A row of β-strands poses a double chemical problem for a binder. Exposed backbone amides and carbonyls need hydrogen-bond partners in the correct register, while the side chains, many of them greasy or aromatic at this site, need a complementary surface to shield them from water. The target here is a bacterial protein annotated as Neuromedin U.

Its sequence is: MEKGTGSDNWSAGPAFVALQMKGPWVYGGLATHLWSYSGSDHEVNLTSLQPFINYNLEDGWYLTSNPVITANWSADNGNVWTVPIGGGFGRVFKVGKQPVNASLRAFYNVESPETGADWQLQFQIQFLFPK

The starting design is a 68-residue minibinder: DDEEELRELREEANEQQADDLIARAVEEAIEIAEEEVGGSPTYYILYFKYKADNFIIAFAVVYYTKVQ

Here is the predicted structure of the unmutated complex.
């Protein structure tokens, strides 16, 4: 399958993120790819794309969607893609004097490997430390 | 100034989110590499970030090699 010397294995994983803020909108994406070289059949060849979009509301609230779309190019046909859809909401606010950003999202996989989960809930809290 | 403070907090949250996305991507790459090889492989990381008023870009590359 792959040509190897048997003395070297390597892996590389570039990642790129860009985001833009315009009025109440925040949008962008993350793109990554990971591959490895070895003399085995366990080669990794994985692409991940995560578009994201937020719409800011009053009092720190926002709407949000950031599905993680993945393609595992080493999988059998029909098991390459995972494609969720969904979204949720969040809020930037203070607990006492500590600013936080909390969010809740739900996703459903409209495409997924045979053994993958159909849906997920995601709860996230970030602690903010402004300069 | 509640409006200005909220704007600053949202900007901080957005920047932290971009940082977290890149960090998570790096972490996942390391986890997969460790699973393929086992042990404690050697990693090389290149990182670049640019921020302007309305725009953030970040780029990272994780390179792994096992030489014995």
């Amino acid at each position: 399958m792959e040509k190897g010397t048997g003395s070297d294995n390597w892996s590389a994983g570039p990642a790129f993120v860009a985001l833009q803020m315009k009025g109440p909108w925040v949008y962008g994406g993350l793109a990554t790819h990971l591959w490895s070289y070895s003399g085995s059949d366990h080669e990794v060849n994985l692409t991940s794309l995560q578009p994201f979009i937020n719409y800011n509301l009053e009092d720190g609230w926002y709407l949000t969607s950031n599905p993680v779309i993945t393609a595992n190019w080493s999988a059998d046909n029909g098991n390459v893609w995972t494609v969720p859809i969904g979204g949720g909401f969040g809020r930037v606010f203070k607990v006492g004097k500590q600013p936080v950003n909390a969010s809740l999202r739900a996703f459903y996989n409209v495409e997924s490997p045979e053994t993958g989960a159909d849906w997920q809930l995601q709860f996230q809290i970030q602690f903010l430390f402004p300069k | 100034d509640d409006e200005e403070e909220l704007r600053e907090l949202r900007e901080e949250a957005n920047e932290q989110q971009a940082d977290d996305l890149i960090a998570r991507a790096v972490e996942e790459a390391i986890e997969i590499a460790e699973e393929e090889v086992g042990g404690s492989p050697t990693y090389y990381i290149l990182y670049f970030k640019y921020k302007a008023d309305n725009f953030i870009i970040a780029f990272a590359v994780v390179y792994y090699t096992k030489v014995q």

None of these binders has been made or assayed, so every structure and binding effect is a prediction.

The binder's second strand, with the loop before it, pairs with the target's backbone from S11 to M21. Its first helix lies across the target's side chains, reaching from V92 and L128 at one end to L34 and V44 at the other. Each mutant is built from, and compared with, the best design so far, called the parent sequence.

For binding to the target, D53K with Y63H is predicted to be detrimental. Binder position 53, in a loop, only grazes the target's M21 with either charge, and H63 on the strand rests against the target's W10 as tyrosine did. Elsewhere, the binder's E36 leaves the target's H42, and its T65 loses a hydrogen bond to the target's N9 backbone. Neither mutation can be blamed alone, and both are dropped.

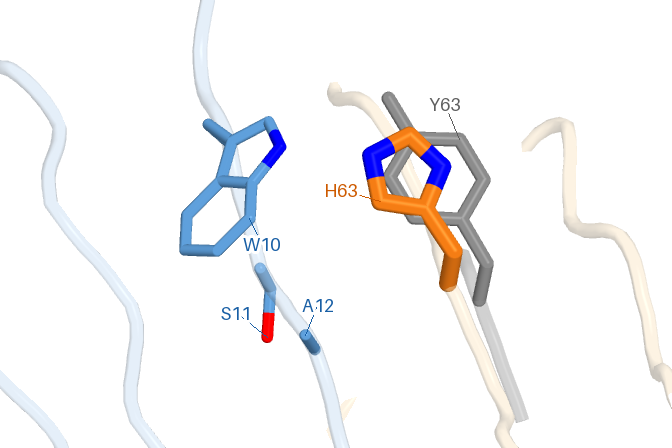
Y63H beside the target's W10, S11 and A12, with the old side chain in gray, the new one in orange and target residues in blue. These views use one predicted model apiece and draw its polar contacts as dashes; the text follows the consensus of the predictions, so the two can differ.

The prediction for V37F lists its effect on binding as favorable. Valine, at the end of the first helix, has no lasting contact with the target. Phenylalanine reaches the target's N9, W10, S11, Y37 and S38, and the ring probably helps by covering surface that valine leaves open. V37F joins the parent sequence.

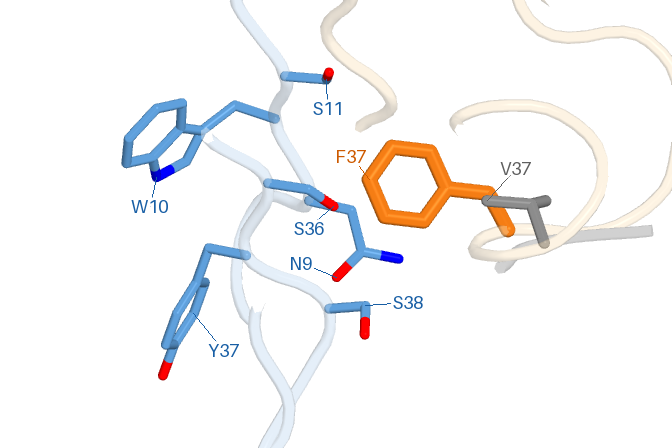
V37F with the target's N9, W10, S11, Y37 and S38.

The modelled affinity conferred by E12Q with Y63E trails far behind that of the parent sequence. On the helix, E12 lies against the target's L128, F129 and P130, while glutamine only skims the latter two. On the strand, glutamate gives up tyrosine's packing against the target's W10. A charge is plausibly a poor substitute for a ring beside tryptophan, but either mutation could be responsible. Neither is kept.

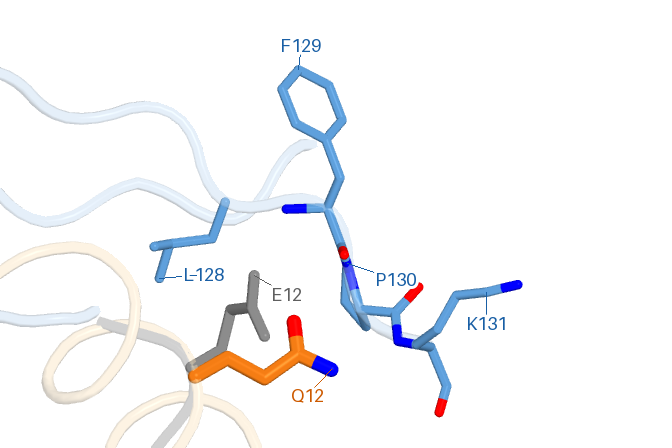
E12Q with the target's L128, F129, P130 and K131.

R10T is predicted to be strongly detrimental to binding. From the helix, arginine packs against the target's N56 and G60 and hydrogen-bonds to N56 and the backbone of L57 and W61. Threonine merely brushes the target's N56 and V92. It is probably too short to replace a side chain that delivers hydrogen-bond donors at such a distance, and R10 stays.

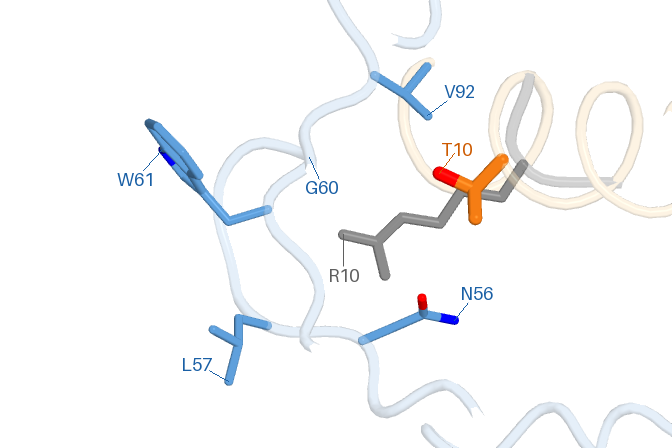
R10T with the target's N56, L57, G60, W61 and V92.

For A18V with E36V, the computed effect on binding is favorable. Both sit in the first helix. Alanine 18 touches the target's V17, and valine extends that contact to L19, a sensible match of aliphatic side chains. Position 36 trades packing against the target's H42 for glancing contact with S38, H42 and V44. Extra burial at 18 is an appealing explanation, though neither mutation is tested alone. Both enter the parent sequence.

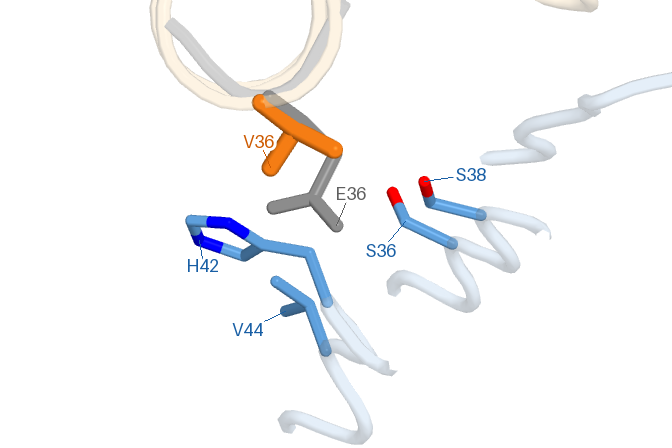
E36V with the target's S36, S38, H42 and V44.

The predicted affinity conferred by F37A exceeds that of the parent sequence. The ring's contacts with the target's N9, W10 and S11 vanish, and alanine makes no steady ones of its own. However, the binder's V36 and Y64 now meet the target's N9, and the binder's K66 pairs with it backbone to backbone. Removing the ring may leave room for the strand pairing to extend. A37 is carried forward.

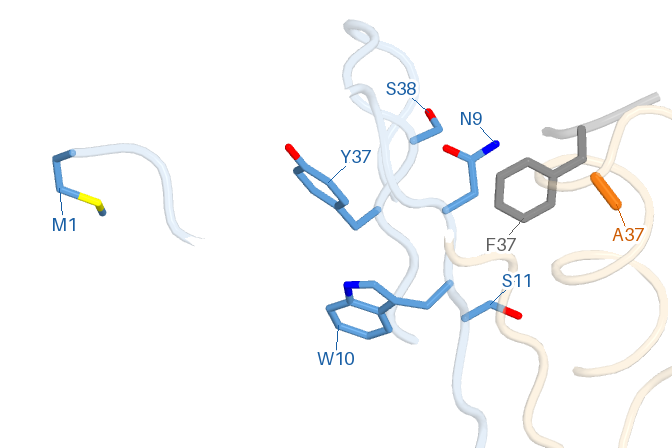
F37A with the target's N9, W10, S11, Y37 and S38.

For binding to the target, E11D with Q68K is expected to be neutral. Either acid at helix position 11 only grazes the target's M21. At the binder's tail, lysine comes near the target's D8, where glutamine had no steady partner, but the opposite charges form no salt bridge. The parent sequence is unchanged.

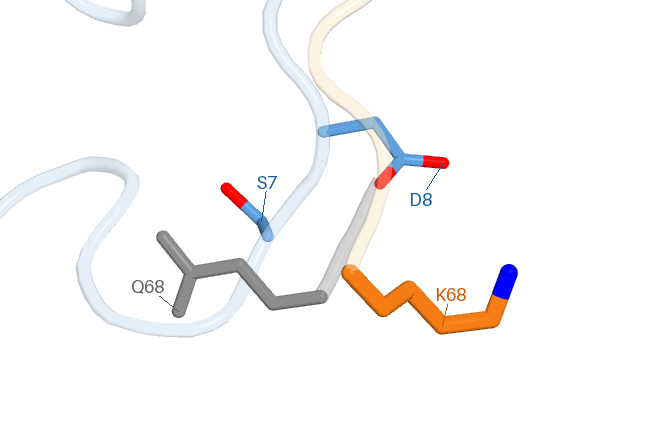
Q68K with the target's S7 and D8.

The prediction for Q17Y shows essentially no effect on binding. Glutamine, in the helix, sits loosely by the target's L19, F52 and Q126. Tyrosine packs against the target's F52 and hydrogen-bonds to its N66. These look like useful additions, so the contacts do not explain the lack of gain. Q17 is retained.

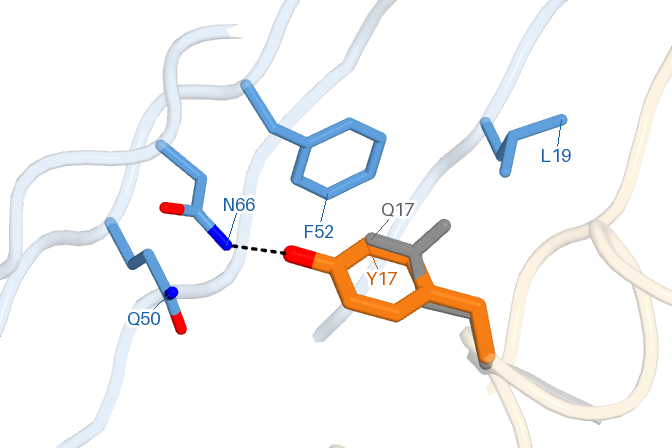
Q17Y with the target's L19, Q50, F52 and N66.

With N54L, computed affinity falls far below that of the parent sequence. This loop asparagine lies against the target's M21 and shares a backbone hydrogen bond with it. The mutant cannot be placed reliably on the target, so its contacts are unknown. Asparagine readily adopts turn geometries that leucine disfavors, and it may be needed to set up the pairing strand. N54 stays.

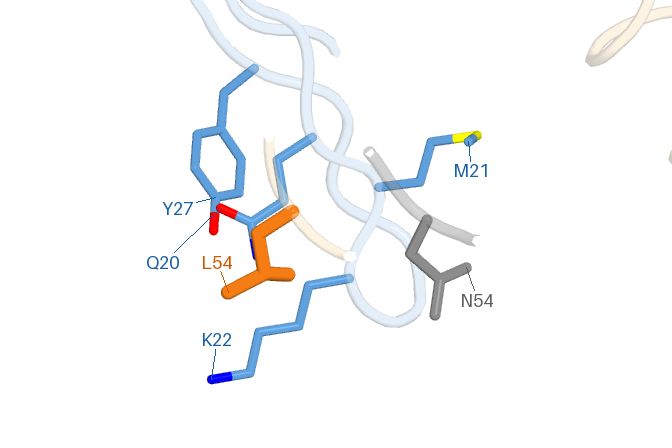
N54L, with the mutant laid onto the earlier design's pose, beside the target's Q20, M21, K22 and Y27.

A13N is modelled as neutral for binding. Alanine in the helix touches the target's L128, and asparagine keeps that contact while reaching V92 and hydrogen-bonding to N101. Meanwhile the binder's L6 loses the target's V92, and its L9 shifts from the target's L128 and P130 toward F93 and K94. Gains and losses may simply cancel, and the mutation is not adopted.

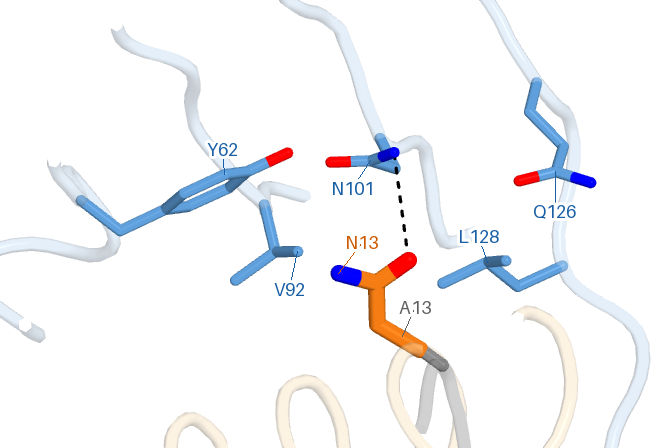
A13N with the target's V92, N101, Q126 and L128.

The predicted effect of V62R on binding is strongly unfavorable. Both residues make the same backbone hydrogen bond with the target's G13, although the binder's V36 loses touch with the target's N9. The contacts explain little of so large a drop. One possibility is that a long, charged side chain fits poorly where compact, strand-favoring valine sits. V62 remains.

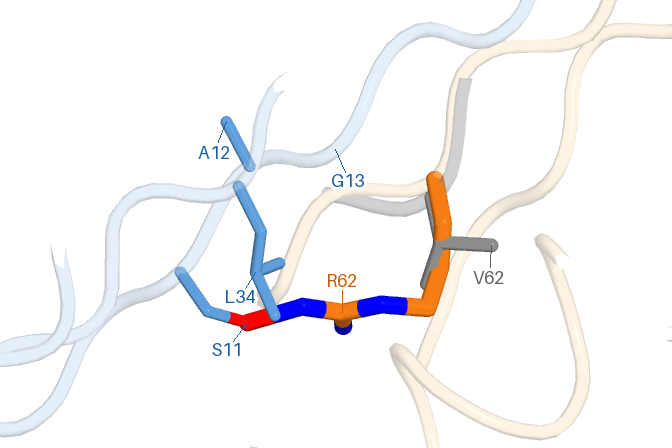
V62R with the target's S11, A12, G13 and L34.

The expected affinity with E5D roughly equals that of the parent sequence. Glutamate, early in the helix, forms a salt bridge with the target's K94, which the shorter aspartate hardly reaches. The bridge seems to be worth little, as is common when water competes for both charges. The parent sequence keeps E5.

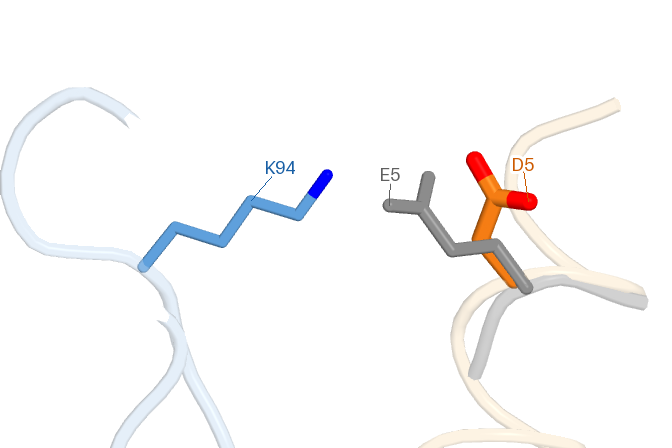
E5D with the target's K94.

For binding to the target, L9S is computed to be detrimental. Leucine projects from the helix into a nonpolar patch formed by the target's V92, P99, L128 and P130. Serine faces the same residues but makes only faint contact. Being small and polar, it probably leaves the patch poorly covered, and it is discarded.

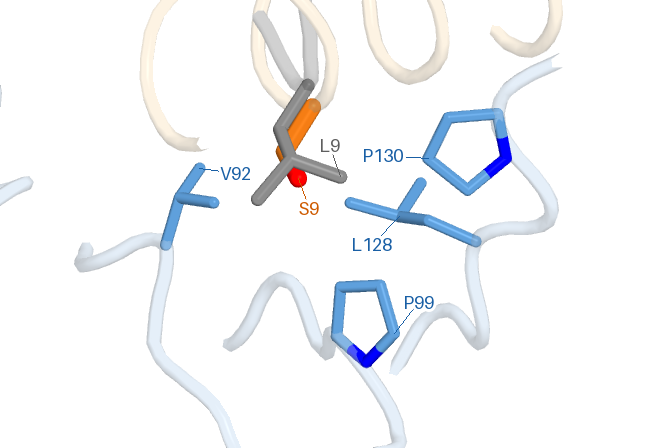
L9S with the target's V92, P99, L128 and P130.

The prediction for L9I puts its effect on binding at about zero. Isoleucine holds on to the target's V92 and P99 and exchanges L128 and P130 for K94. The patch appears to accept a different shape when the side chain is similarly large and greasy. With nothing gained, L9 stays.

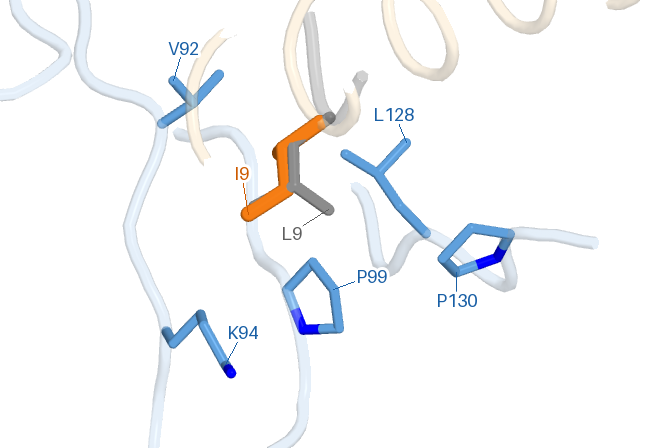
L9I with the target's V92, K94, P99, L128 and P130.

Q16E gives a modelled affinity about level with that of the parent sequence. The helix glutamine hydrogen-bonds to the target's Q126 and the backbone of F127, whereas glutamate only brushes Q126. Those bonds apparently add little, perhaps because they replace equally good ones to water. The mutation is left behind.

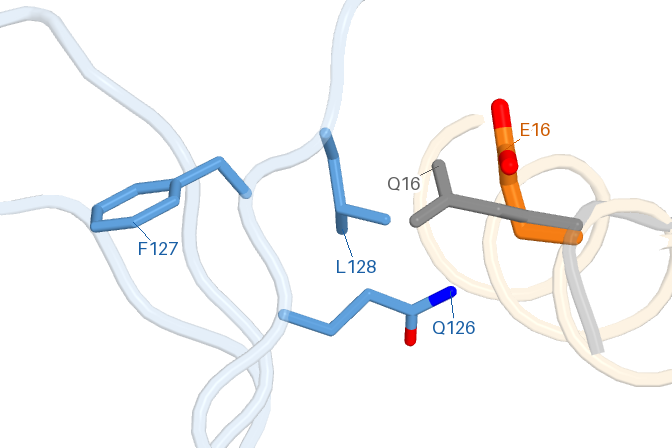
Q16E with the target's Q126, F127 and L128.

Together, V61W and Y63H are predicted to be detrimental to binding. Both lie on the pairing strand. Tryptophan keeps valine's contact with the target's P14 and adds A12, while position 63 only skims the target's S11 and A12 with either ring. The contacts do not account for the decline, and neither mutation is isolated. Both are dropped.

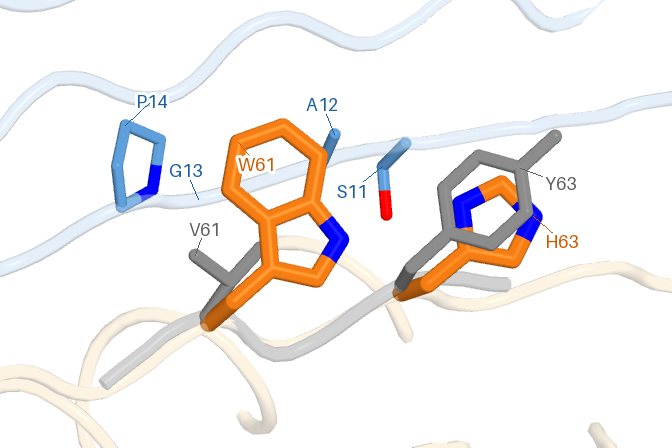
V61W and Y63H with the target's S11, A12, G13 and P14.

For L9R, the computed effect on binding is strongly unfavorable. Arginine still lies against the target's P99 and P130 but lets go of V92 and L128. Burying a charge in a nonpolar patch is costly, which could explain why arginine fares worse than serine while isoleucine is tolerated. The parent sequence keeps leucine.

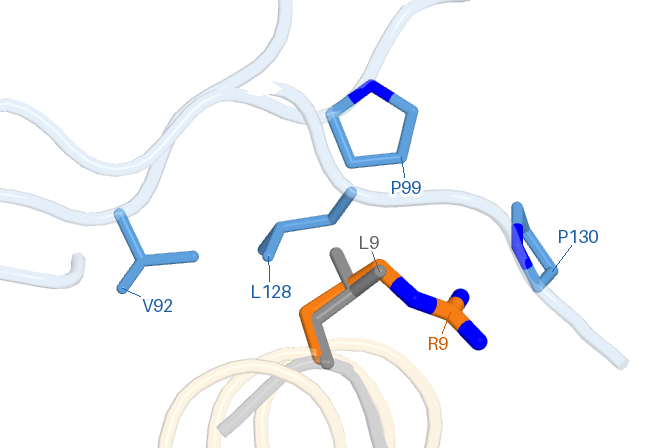
L9R with the target's V92, P99, L128 and P130.

The predicted affinity conferred by N14A about matches that of the parent sequence. Asparagine in the helix touches the target's L19, M21 and V26, and alanine retains only L19, while the binder's E11 settles against the target's M21. The amide seems dispensable, and alanine's preference for helices may offset the lost contact. N14 is retained.

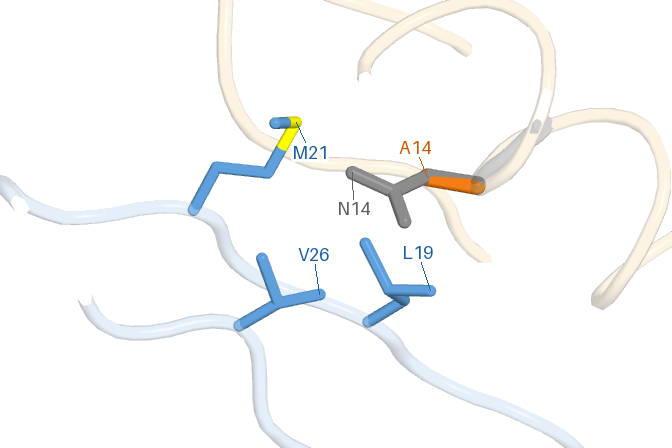
N14A with the target's L19, M21 and V26.

For binding to the target, N14T is expected to be strongly detrimental. Threonine keeps the target's L19 and M21 but loses V26, and the binder's L21 comes away from the target's F52. Losing V26 is an unlikely cause, since alanine loses it too. More plausibly, threonine's branch next to the backbone disturbs the helix or its seating at this spot. The mutation is rejected.

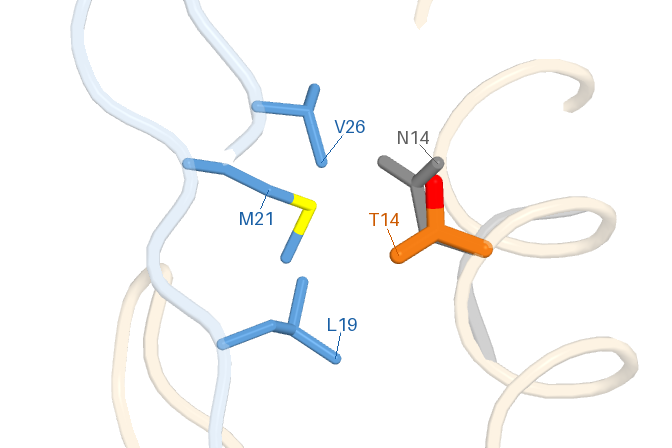
N14T with the target's L19, M21 and V26.

The best design overall carries A18V, E36V and V37A, the last reached by way of phenylalanine. It is predicted to bind far better than the starting design, and its interface is modelled with confidence.

Its sequence is: DDEEELRELREEANEQQVDDLIARAVEEAIEIAEEVAGGSPTYYILYFKYKADNFIIAFAVVYYTKVQ

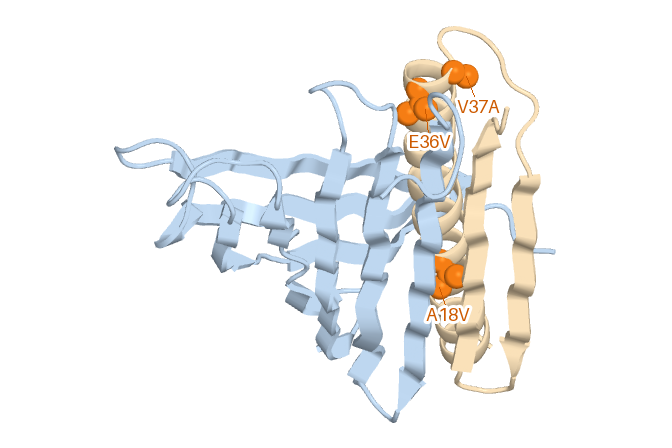
The final complex, with the target in pale blue, the binder in pale orange and the side chains that differ from the start as orange spheres.

Against this target, the predictions favor a long run of backbone pairing, from the binder's N54 to its K66, along the target's M21 back to N9. They favor keeping asparagine at binder position 54 and valine at 62, where leucine and arginine, respectively, are very costly. Tyrosine is the cautious choice at 63: every mutant that replaces it fares worse, although each carries a second mutation.

On the binder's helix, the predictions call for a sizeable aliphatic residue at 9, either leucine or isoleucine, and for arginine at 10 to reach the target's backbone around L57 and W61. Binder position 14 accepts asparagine or alanine. Valines at 18 and 36 are favored as a pair, and with them in place alanine does better than phenylalanine at 37. The salt bridge from 5 and the hydrogen bonds from 16 appear optional, and new hydrogen bonds from 13 or 17 bring no predicted gain. The changes to avoid on this helix are a small polar or charged residue at 9, and threonine at either 10 or 14.